The target is a WG repeat-containing protein.

Target sequence: MRLIRPLLLTLLALPLTTLARADIDPAQARATLKQRATEPEWIDDCFVAGNPFRYCIYLDKDAGAFRVVDAQLREPYQVYLFDNGPDYPQDGRYRIRLDGKIGFADEETGAIVVAPVYDCAFPFKNGRARVGYGCKNESDGEHRWWSGGRWQSIDLQGNVVD

Starting minibinder sequence: MRVRFKVKGNWKQRYKVHKVMRKHGHEYDAPMTEEQLNEVLEDLVENYGVDPKDLDIEIYEVEE

The two are predicted to dock like this:
């Protein structure tokens, strides 16, 4: 005589404390970012009353780099350094750096729009940007320029345009 | 008359100025009228907590 095992143990499949973590605590987020920022007072400017929080650019004092914190409090990329500061948005795009490659993020959302796959990139102008593979950043101590590599133009969505 | 300007402050001041410029429809390094520049500067002081003494601005006339 063979007994059939019960088909299912009803396991309470509660995620670990995820219900308590569904909400982002803005006060704790601000405090955490202030500990990491070179200019803690700048963090308050990211949390402007009356504006939805989308992302924050701050200077990470330990890394010496401009980082983005997104709406989920993740740090997905560094902002491209320009003029001793974070790259300025142009045509609603600013340059980003991740794993040594250059891409572009959206000014309003901070989301990556052009994946960081390029070795070199000029900022957008008139809806186009020049981007390069296998190029080098060169300097004579006073000027910087891109040299070598294979270049192309992209539109605001990263599509190659010829 | 159109003018171009350069902000000489720290990175935070320069970034704020350019963000407010874009709010008013001006791209980085775009020339603007004196009235447009005044609108940007007033907005910075009144709504973005910018101290006027920290706005180290050089103004350049755009050649014809």

All structures and binding changes described here are a computational model's predictions, not measurements.

## Step 1: R22Y

The first edit, R22Y in the binder's first helix, is predicted to improve binding. Arg22 lies against the target's Pro89 and forms a salt bridge with its Glu107. Tyr22 gives these up to rest on Tyr88 and Gln90 in the same target loop as Pro89. The binder's Lys19 takes over the Pro89 contact, and its Glu27 pairs with the target's Lys125.

There are losses too, including the salt bridge from binder Arg14 to target Asp83. The net gain suggests that a broad ring against this loop is worth more than the exposed charge pair it replaces. R22Y enters the working design.

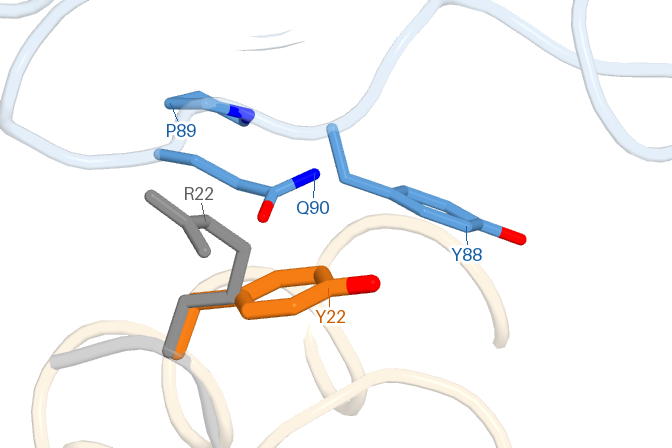
R22Y near target Tyr88, Pro89 and Gln90, with the old binder laid onto the new pose; the old side chain is gray, the new one orange and the target's residues blue. Throughout, dashed lines are the polar contacts of just the one model drawn; the text goes by what most predictions agree on, which may be fewer bonds.

## Step 2: R14M and Y28F

With R14M in the first helix and Y28F in a binder loop, the modelled interaction gets much weaker. Arg14 donates a hydrogen bond to the backbone of target Asn84, and Tyr28 leans on target Phe82 and Tyr88. Neither replacement keeps a consistent hold on the target. Methionine lacks arginine's charge and hydrogen bond donors, while phenylalanine lacks tyrosine's hydroxyl. Either loss could matter, and both edits are dropped.

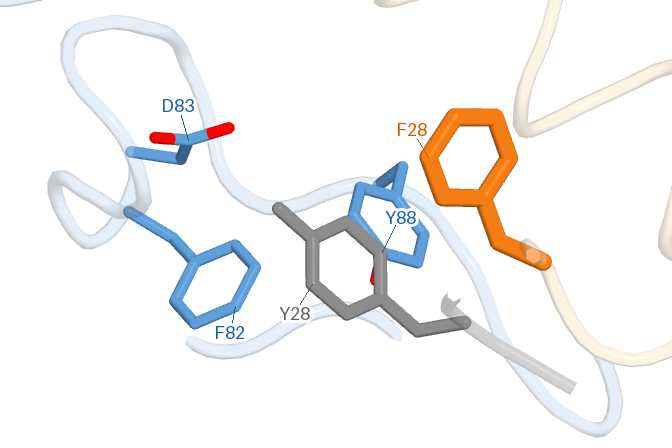
Y28F beside target Phe82, Asp83 and Tyr88.

## Step 3: W11Y and Y22F

W11Y and Y22F together strengthen the modelled interaction. Binder Trp11 hydrogen bonds to the target's Glu39 and touches its Trp42, Phe66 and Pro86. Tyr11 keeps Phe66 but otherwise changes partners, bonding to Glu41 and nestling against Glu41, Ile43 and Leu59. Binder Phe22 meets target Tyr88 and Gln90 just as Tyr22 does, so those contacts appear not to need the hydroxyl.

Nearby, binder Lys12 gains a hydrogen bond to the backbone of target Trp42, and Arg14 recovers its salt bridge with target Asp83, although binder Tyr15 leaves target Ile57. The gain cannot be assigned to either edit alone, and both are carried forward.

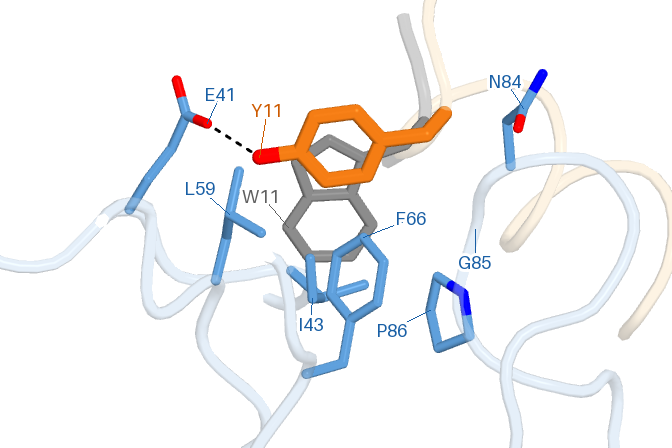
W11Y among target Glu41, Ile43, Leu59, Phe66 and Pro86.

## Step 4: R14Y

Predicted binding is sharply reduced by R14Y. In the working design, Arg14 forms a salt bridge with target Asp83 and hydrogen bonds to the backbone of Asp83 and Asn84. With tyrosine there, the model finds no reliable placement for the binder. An acidic side chain flanked by backbone carbonyls naturally suits a flexible, positive partner, and a stiff neutral ring probably cannot stand in for one. Arg14 stays.

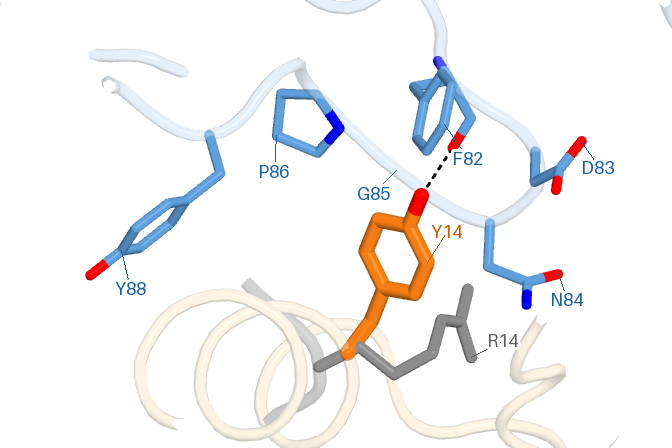
R14Y next to the target loop carrying Asp83, Asn84 and Tyr88.

## Step 5: Y11W and R14K

The pair Y11W and R14K is predicted to improve binding. Back at position 11, tryptophan keeps the tyrosine's hydrogen bond to target Glu41 and its contacts with Ile43, Leu59 and Phe66, while also reaching Trp42 and Pro86. The larger ring seems to cover more of this mostly nonpolar patch, where the target's loops meet its strands.

Binder Lys14 loses arginine's bond to target Asn84 but lies along Asp83, preserving both the salt bridge and the backbone hydrogen bond there. Binder Tyr28 now touches Asp83 as well. Both edits join the working design, though their separate shares are unknown.

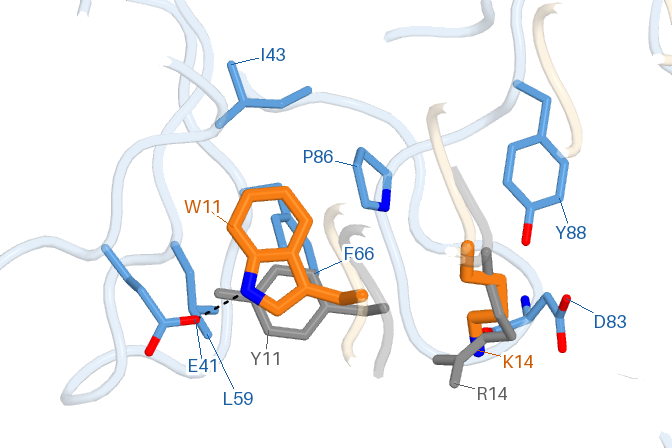
Y11W and R14K with target Glu41, Ile43, Leu59, Phe66, Asp83 and Pro86.

## Step 6: W11R and K14H

Combining W11R with K14H greatly impairs predicted binding, and no dependable complex emerges. Arginine puts a charge where the tryptophan ring covers target Ile43, Leu59 and Phe66. Histidine is shorter than lysine and mostly uncharged at neutral pH, making it a doubtful partner for target Asp83. Both are plausible causes, and neither edit is kept.

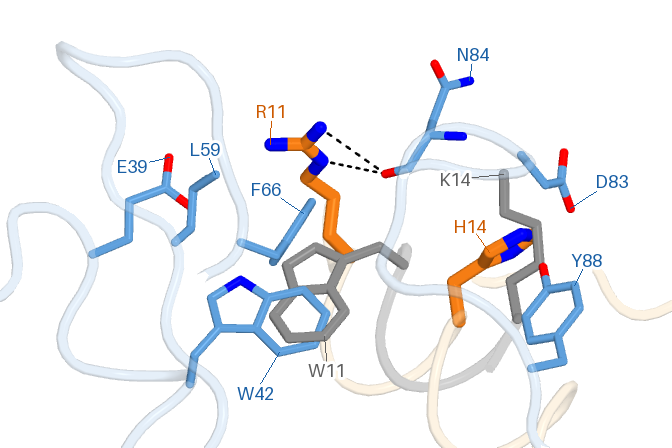
W11R and K14H near target Trp42, Leu59, Phe66, Asp83 and Asn84.

## Step 7: H18F

H18F, further along the first helix, makes the modelled interaction much weaker. His18 rests against target Tyr88, and so does Phe18, while binder Lys19 even gains a salt bridge with target Glu107. These contacts do not explain the drop. Histidine's smaller size or polar ring may matter, but that is only a guess. The working design retains His18.

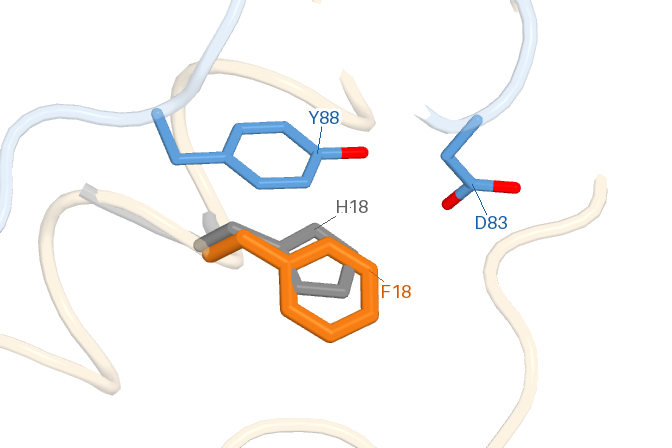
H18F beside target Asp83 and Tyr88.

## Step 8: K12R and H18R

Two arginine edits, K12R and H18R, bring a large fall in predicted binding. Binder Lys12 lies against target Glu41 and Ile43 and bonds to the backbone of Trp42, whereas Arg12 only grazes Asp45. Binder Arg18 keeps the contact with target Tyr88, adds a hydrogen bond to it and forms a salt bridge with Asp83.

However, the binder moves on the target, and its Trp11 loses Glu41 and Ile43. The new polar bonds apparently fail to repay the loosening around positions 11 and 12. Both edits are discarded.

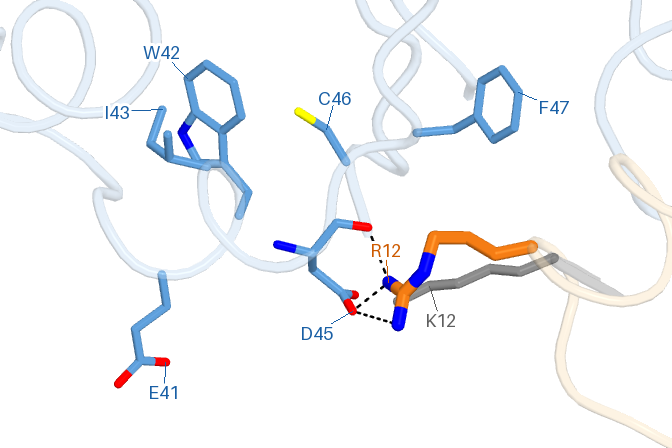
K12R near target Glu41, Trp42, Ile43 and Asp45.

## Step 9: K14L and F22Y

The modelled interaction weakens severely with K14L and F22Y, leaving the binder's position uncertain. Leucine can supply neither of the polar bonds that Lys14 makes with target Asp83. Tyrosine at position 22 has already sat well against target Tyr88 and Gln90 in step 1, so K14L is the likelier cause, although it is not tested alone. The working design takes neither edit.

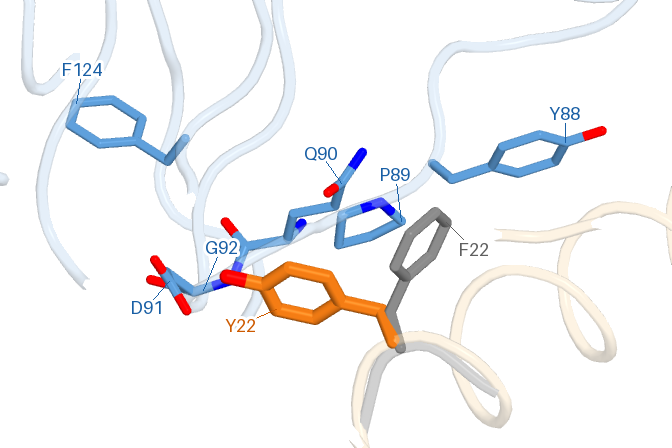
F22Y near target Tyr88, Pro89 and Gln90, with the variant laid onto the earlier design's pose.

## Step 10: K12F and H18L

K12F with H18L is predicted to impair binding heavily. The binder adopts a different orientation altogether. Its position 12 leaves target Glu41, Trp42 and Ile43 for Tyr55, Ile57, Pro89 and Tyr94, and its position 18 leaves Tyr88 for Trp42. Both replacements are hydrophobic and find hydrophobic company, but at the cost of the established arrangement. New contacts need not add up to a better interface, and the pair is set aside.

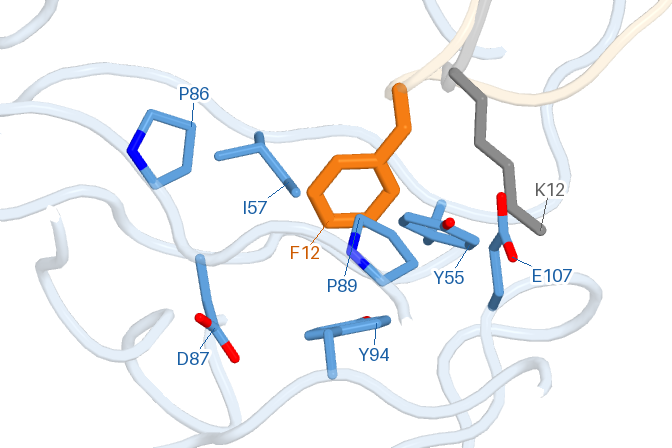
K12F among target Tyr55, Ile57, Pro89 and Tyr94, with the old binder laid onto the new pose.

## Step 11: K14Y

On its own, K14Y reduces predicted binding drastically. Lys14 holds target Asp83 by both side chain and backbone, and with Tyr14 the model cannot settle on a bound arrangement. This echoes step 4: whether it replaces arginine or lysine, tyrosine is very costly, which supports a need for positive charge here. Lys14 remains.

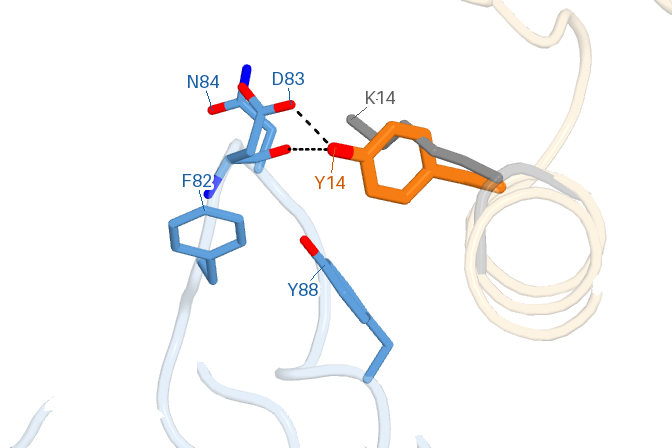
K14Y beside target Phe82, Asp83, Asn84 and Tyr88.

## Step 12: F22L and Y28P

When F22L is paired with Y28P, the modelled interaction gets far weaker and has no trustworthy geometry. Leucine removes the ring that lies on target Tyr88 and Gln90. Proline removes a side chain that touches target Phe82, Asp83 and Tyr88 and hydrogen bonds to Asp83, and it also constrains the binder's loop. Tyr88 thus stands to lose aromatic neighbours through both edits. Neither is adopted.

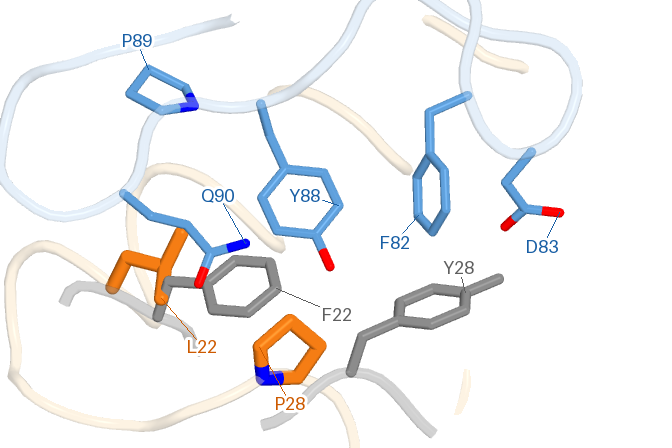
F22L and Y28P with target Phe82, Asp83, Tyr88, Pro89 and Gln90.

## Step 13: K19F and F22L

Predicted binding drops steeply with K19F and F22L. Binder Lys19 ordinarily rests on target Pro89, between the Tyr88 and Gln90 that binder Phe22 touches. Aromatic rings often stack well on proline, but this variant yields no convincing complex in which to look for such a contact. With position 22 changed too, the effect of K19F itself is unknown. The working design stays as it is.

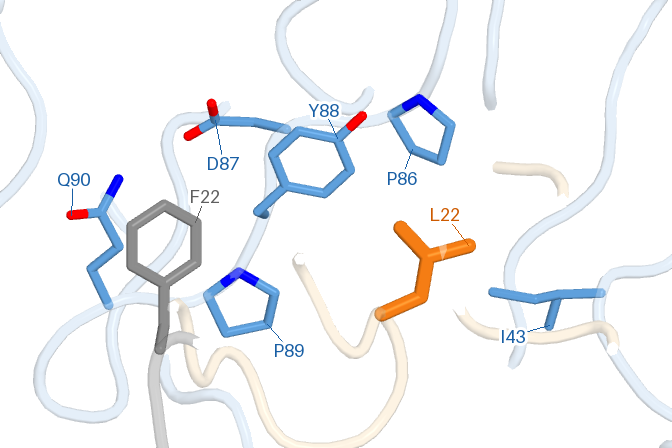
F22L near target Tyr88, Pro89 and Gln90, with the variant laid onto the earlier design's pose.

## Step 14: F22L

F22L alone is predicted to impair binding substantially. Leu22 still reaches target Tyr88 and Gln90, but further along the helix, binder Trp11 loses Glu41 and Ile43 and picks up Ile57. A flat ring at position 22 may seat the helix in a way that branched leucine cannot. This edit could therefore account for the losses in steps 12 and 13, without showing that its companions there are harmless. Phe22 is retained.

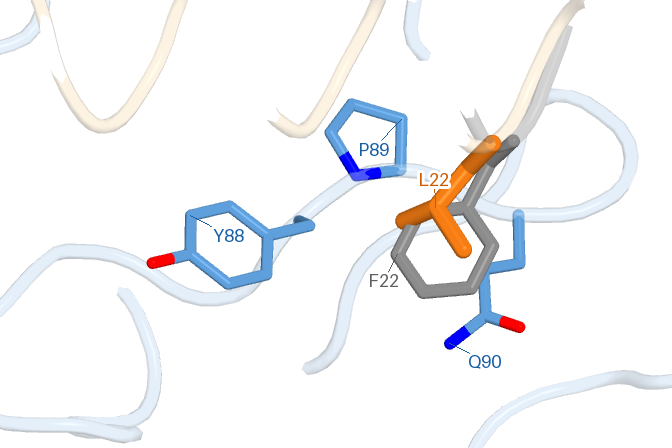
F22L against target Tyr88, Pro89 and Gln90.

## Step 15: K12N and K14Y

K12N and K14Y leave the modelled interaction much weaker, with the binder's placement unresolved. Asparagine is shorter than Lys12 and may not reach the target's Glu41 to Ile43 stretch, while tyrosine again removes the charge facing target Asp83. Since K14Y does comparable damage alone, this step says little about Asn12. Both lysines stay.

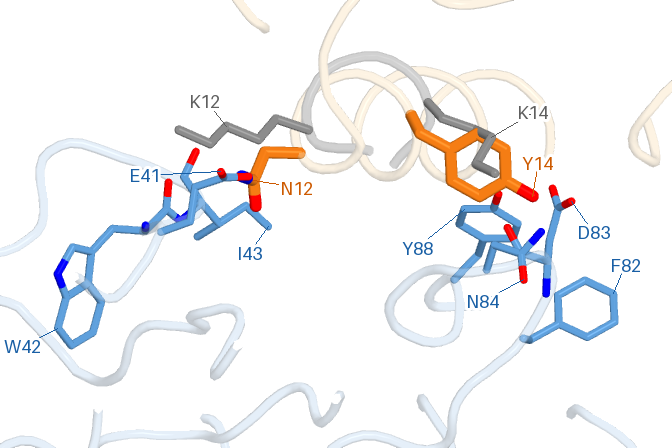
K12N and K14Y near target Glu41, Trp42, Ile43, Asp83 and Asn84, with the variant laid onto the earlier design's pose.

## Step 16: K14R and K16A

A large reduction in predicted binding follows K14R and K16A. Arg14 makes its familiar salt bridge with target Asp83 and bonds to the backbone of Asp83 and Asn84. Binder Lys16 only brushes target Asp44, while Ala16 meets Phe47 as the binder slips to a new position.

Arginine serves at position 14 in earlier working designs, which casts some suspicion on K16A. Still, the edits are not separated, and the contacts give no clear reason for so large a loss. Both are left out.

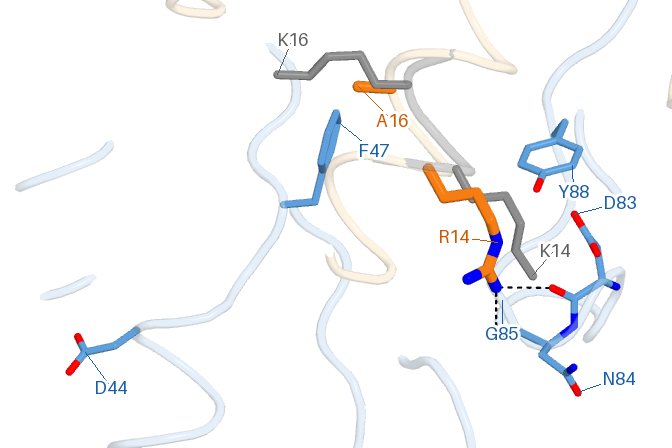
K14R and K16A with target Asp44, Phe47, Asp83 and Asn84.

## Step 17: H18K

With H18K, the modelled interaction becomes far weaker. His18 lies against target Tyr88, whereas the lysine variant cannot be placed with any certainty. The target's Asp83 is close by, yet another positive charge brings no benefit. Together with H18F, this suggests that neither a ring alone nor a basic group alone replaces histidine, so His18 is kept.

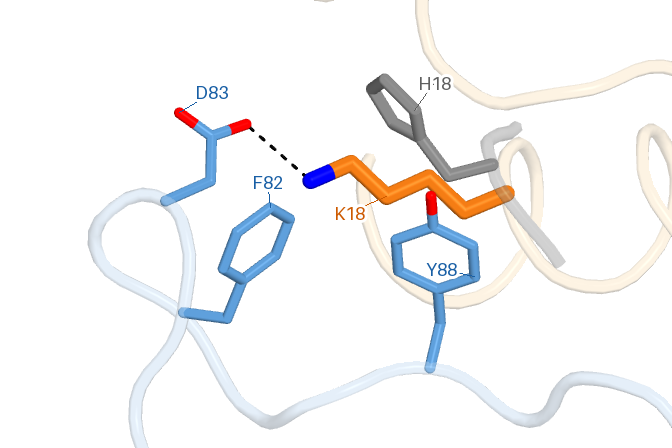
H18K near target Phe82, Asp83 and Tyr88.

## Step 18: K16Y

K16Y is predicted to impair binding. Lys16 has only a glancing contact with target Asp44, and Tyr16 finds no lasting partner. The binder nevertheless shifts: its Trp11 trades the hydrogen bond to target Glu41 for one to Glu39, and leaves Ile43 for Ile57. Both variants lacking Lys16 move the binder, so its charge may help orient the helix beside this acidic target loop. The edit is not carried forward.

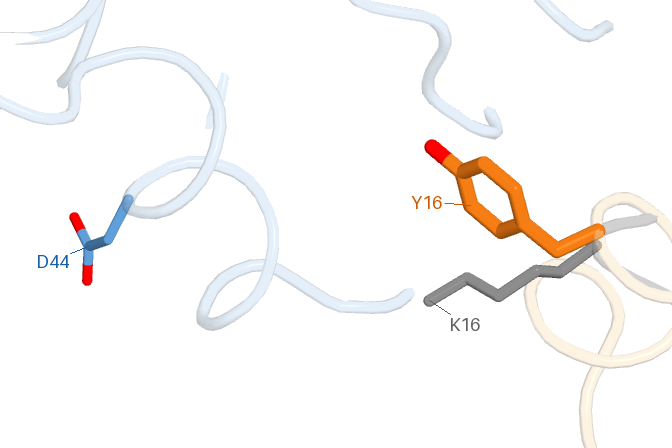
K16Y near target Asp44.

## The final design

The best design overall is the one from step 5: MRVRFKVKGNWKQKYKVHKVMFKHGHEYDAPMTEEQLNEVLEDLVENYGVDPKDLDIEIYEVEE

It differs from the start by R14K and R22F, position 11 having returned to tryptophan. Its predicted binding is far stronger than the starting design's, and its interface is modelled with confidence.

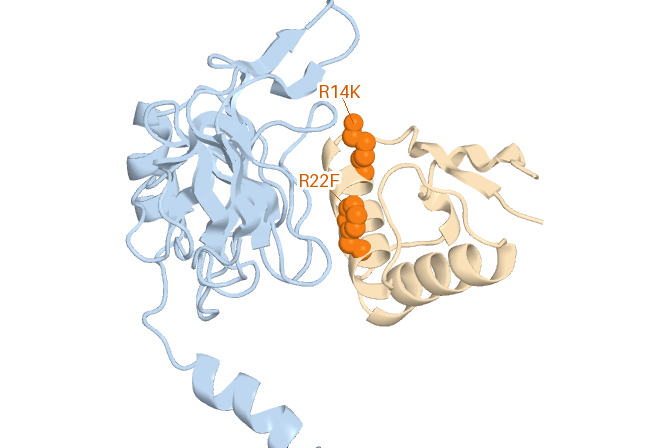
The whole final complex, with the target in pale blue, the binder in pale orange and the side chains that differ from the start as orange spheres.

## What this target wants

The predictions favor a binder helix that spans two regions of the target. At the first, binder position 11 needs a large aromatic that can also donate a hydrogen bond, covering target Ile43, Leu59 and Phe66 while bonding to Glu41. Tryptophan reaches more of this patch than tyrosine. Binder Lys12 supports it at the Trp42 backbone, though its replacements are only tested alongside other edits.

The second region is the target loop from Phe82 to Gln90. Here the model favors a long, positive side chain at binder position 14, lysine in the final design, to engage Asp83. At position 22 it favors an aromatic ring, phenylalanine or tyrosine, against Tyr88 and Gln90. The binder's Tyr15, His18 and Tyr28 also gather around target Tyr88, its Lys19 rests on Pro89, and its Glu27 pairs with the target's Lys125.

The predictions argue against neutral residues at binder position 14, leucine at 22, and replacing His18 or even the lightly engaged Lys16. They also warn against changes that pull binder Trp11 away from target Glu41 and Ile43, even when new contacts appear elsewhere.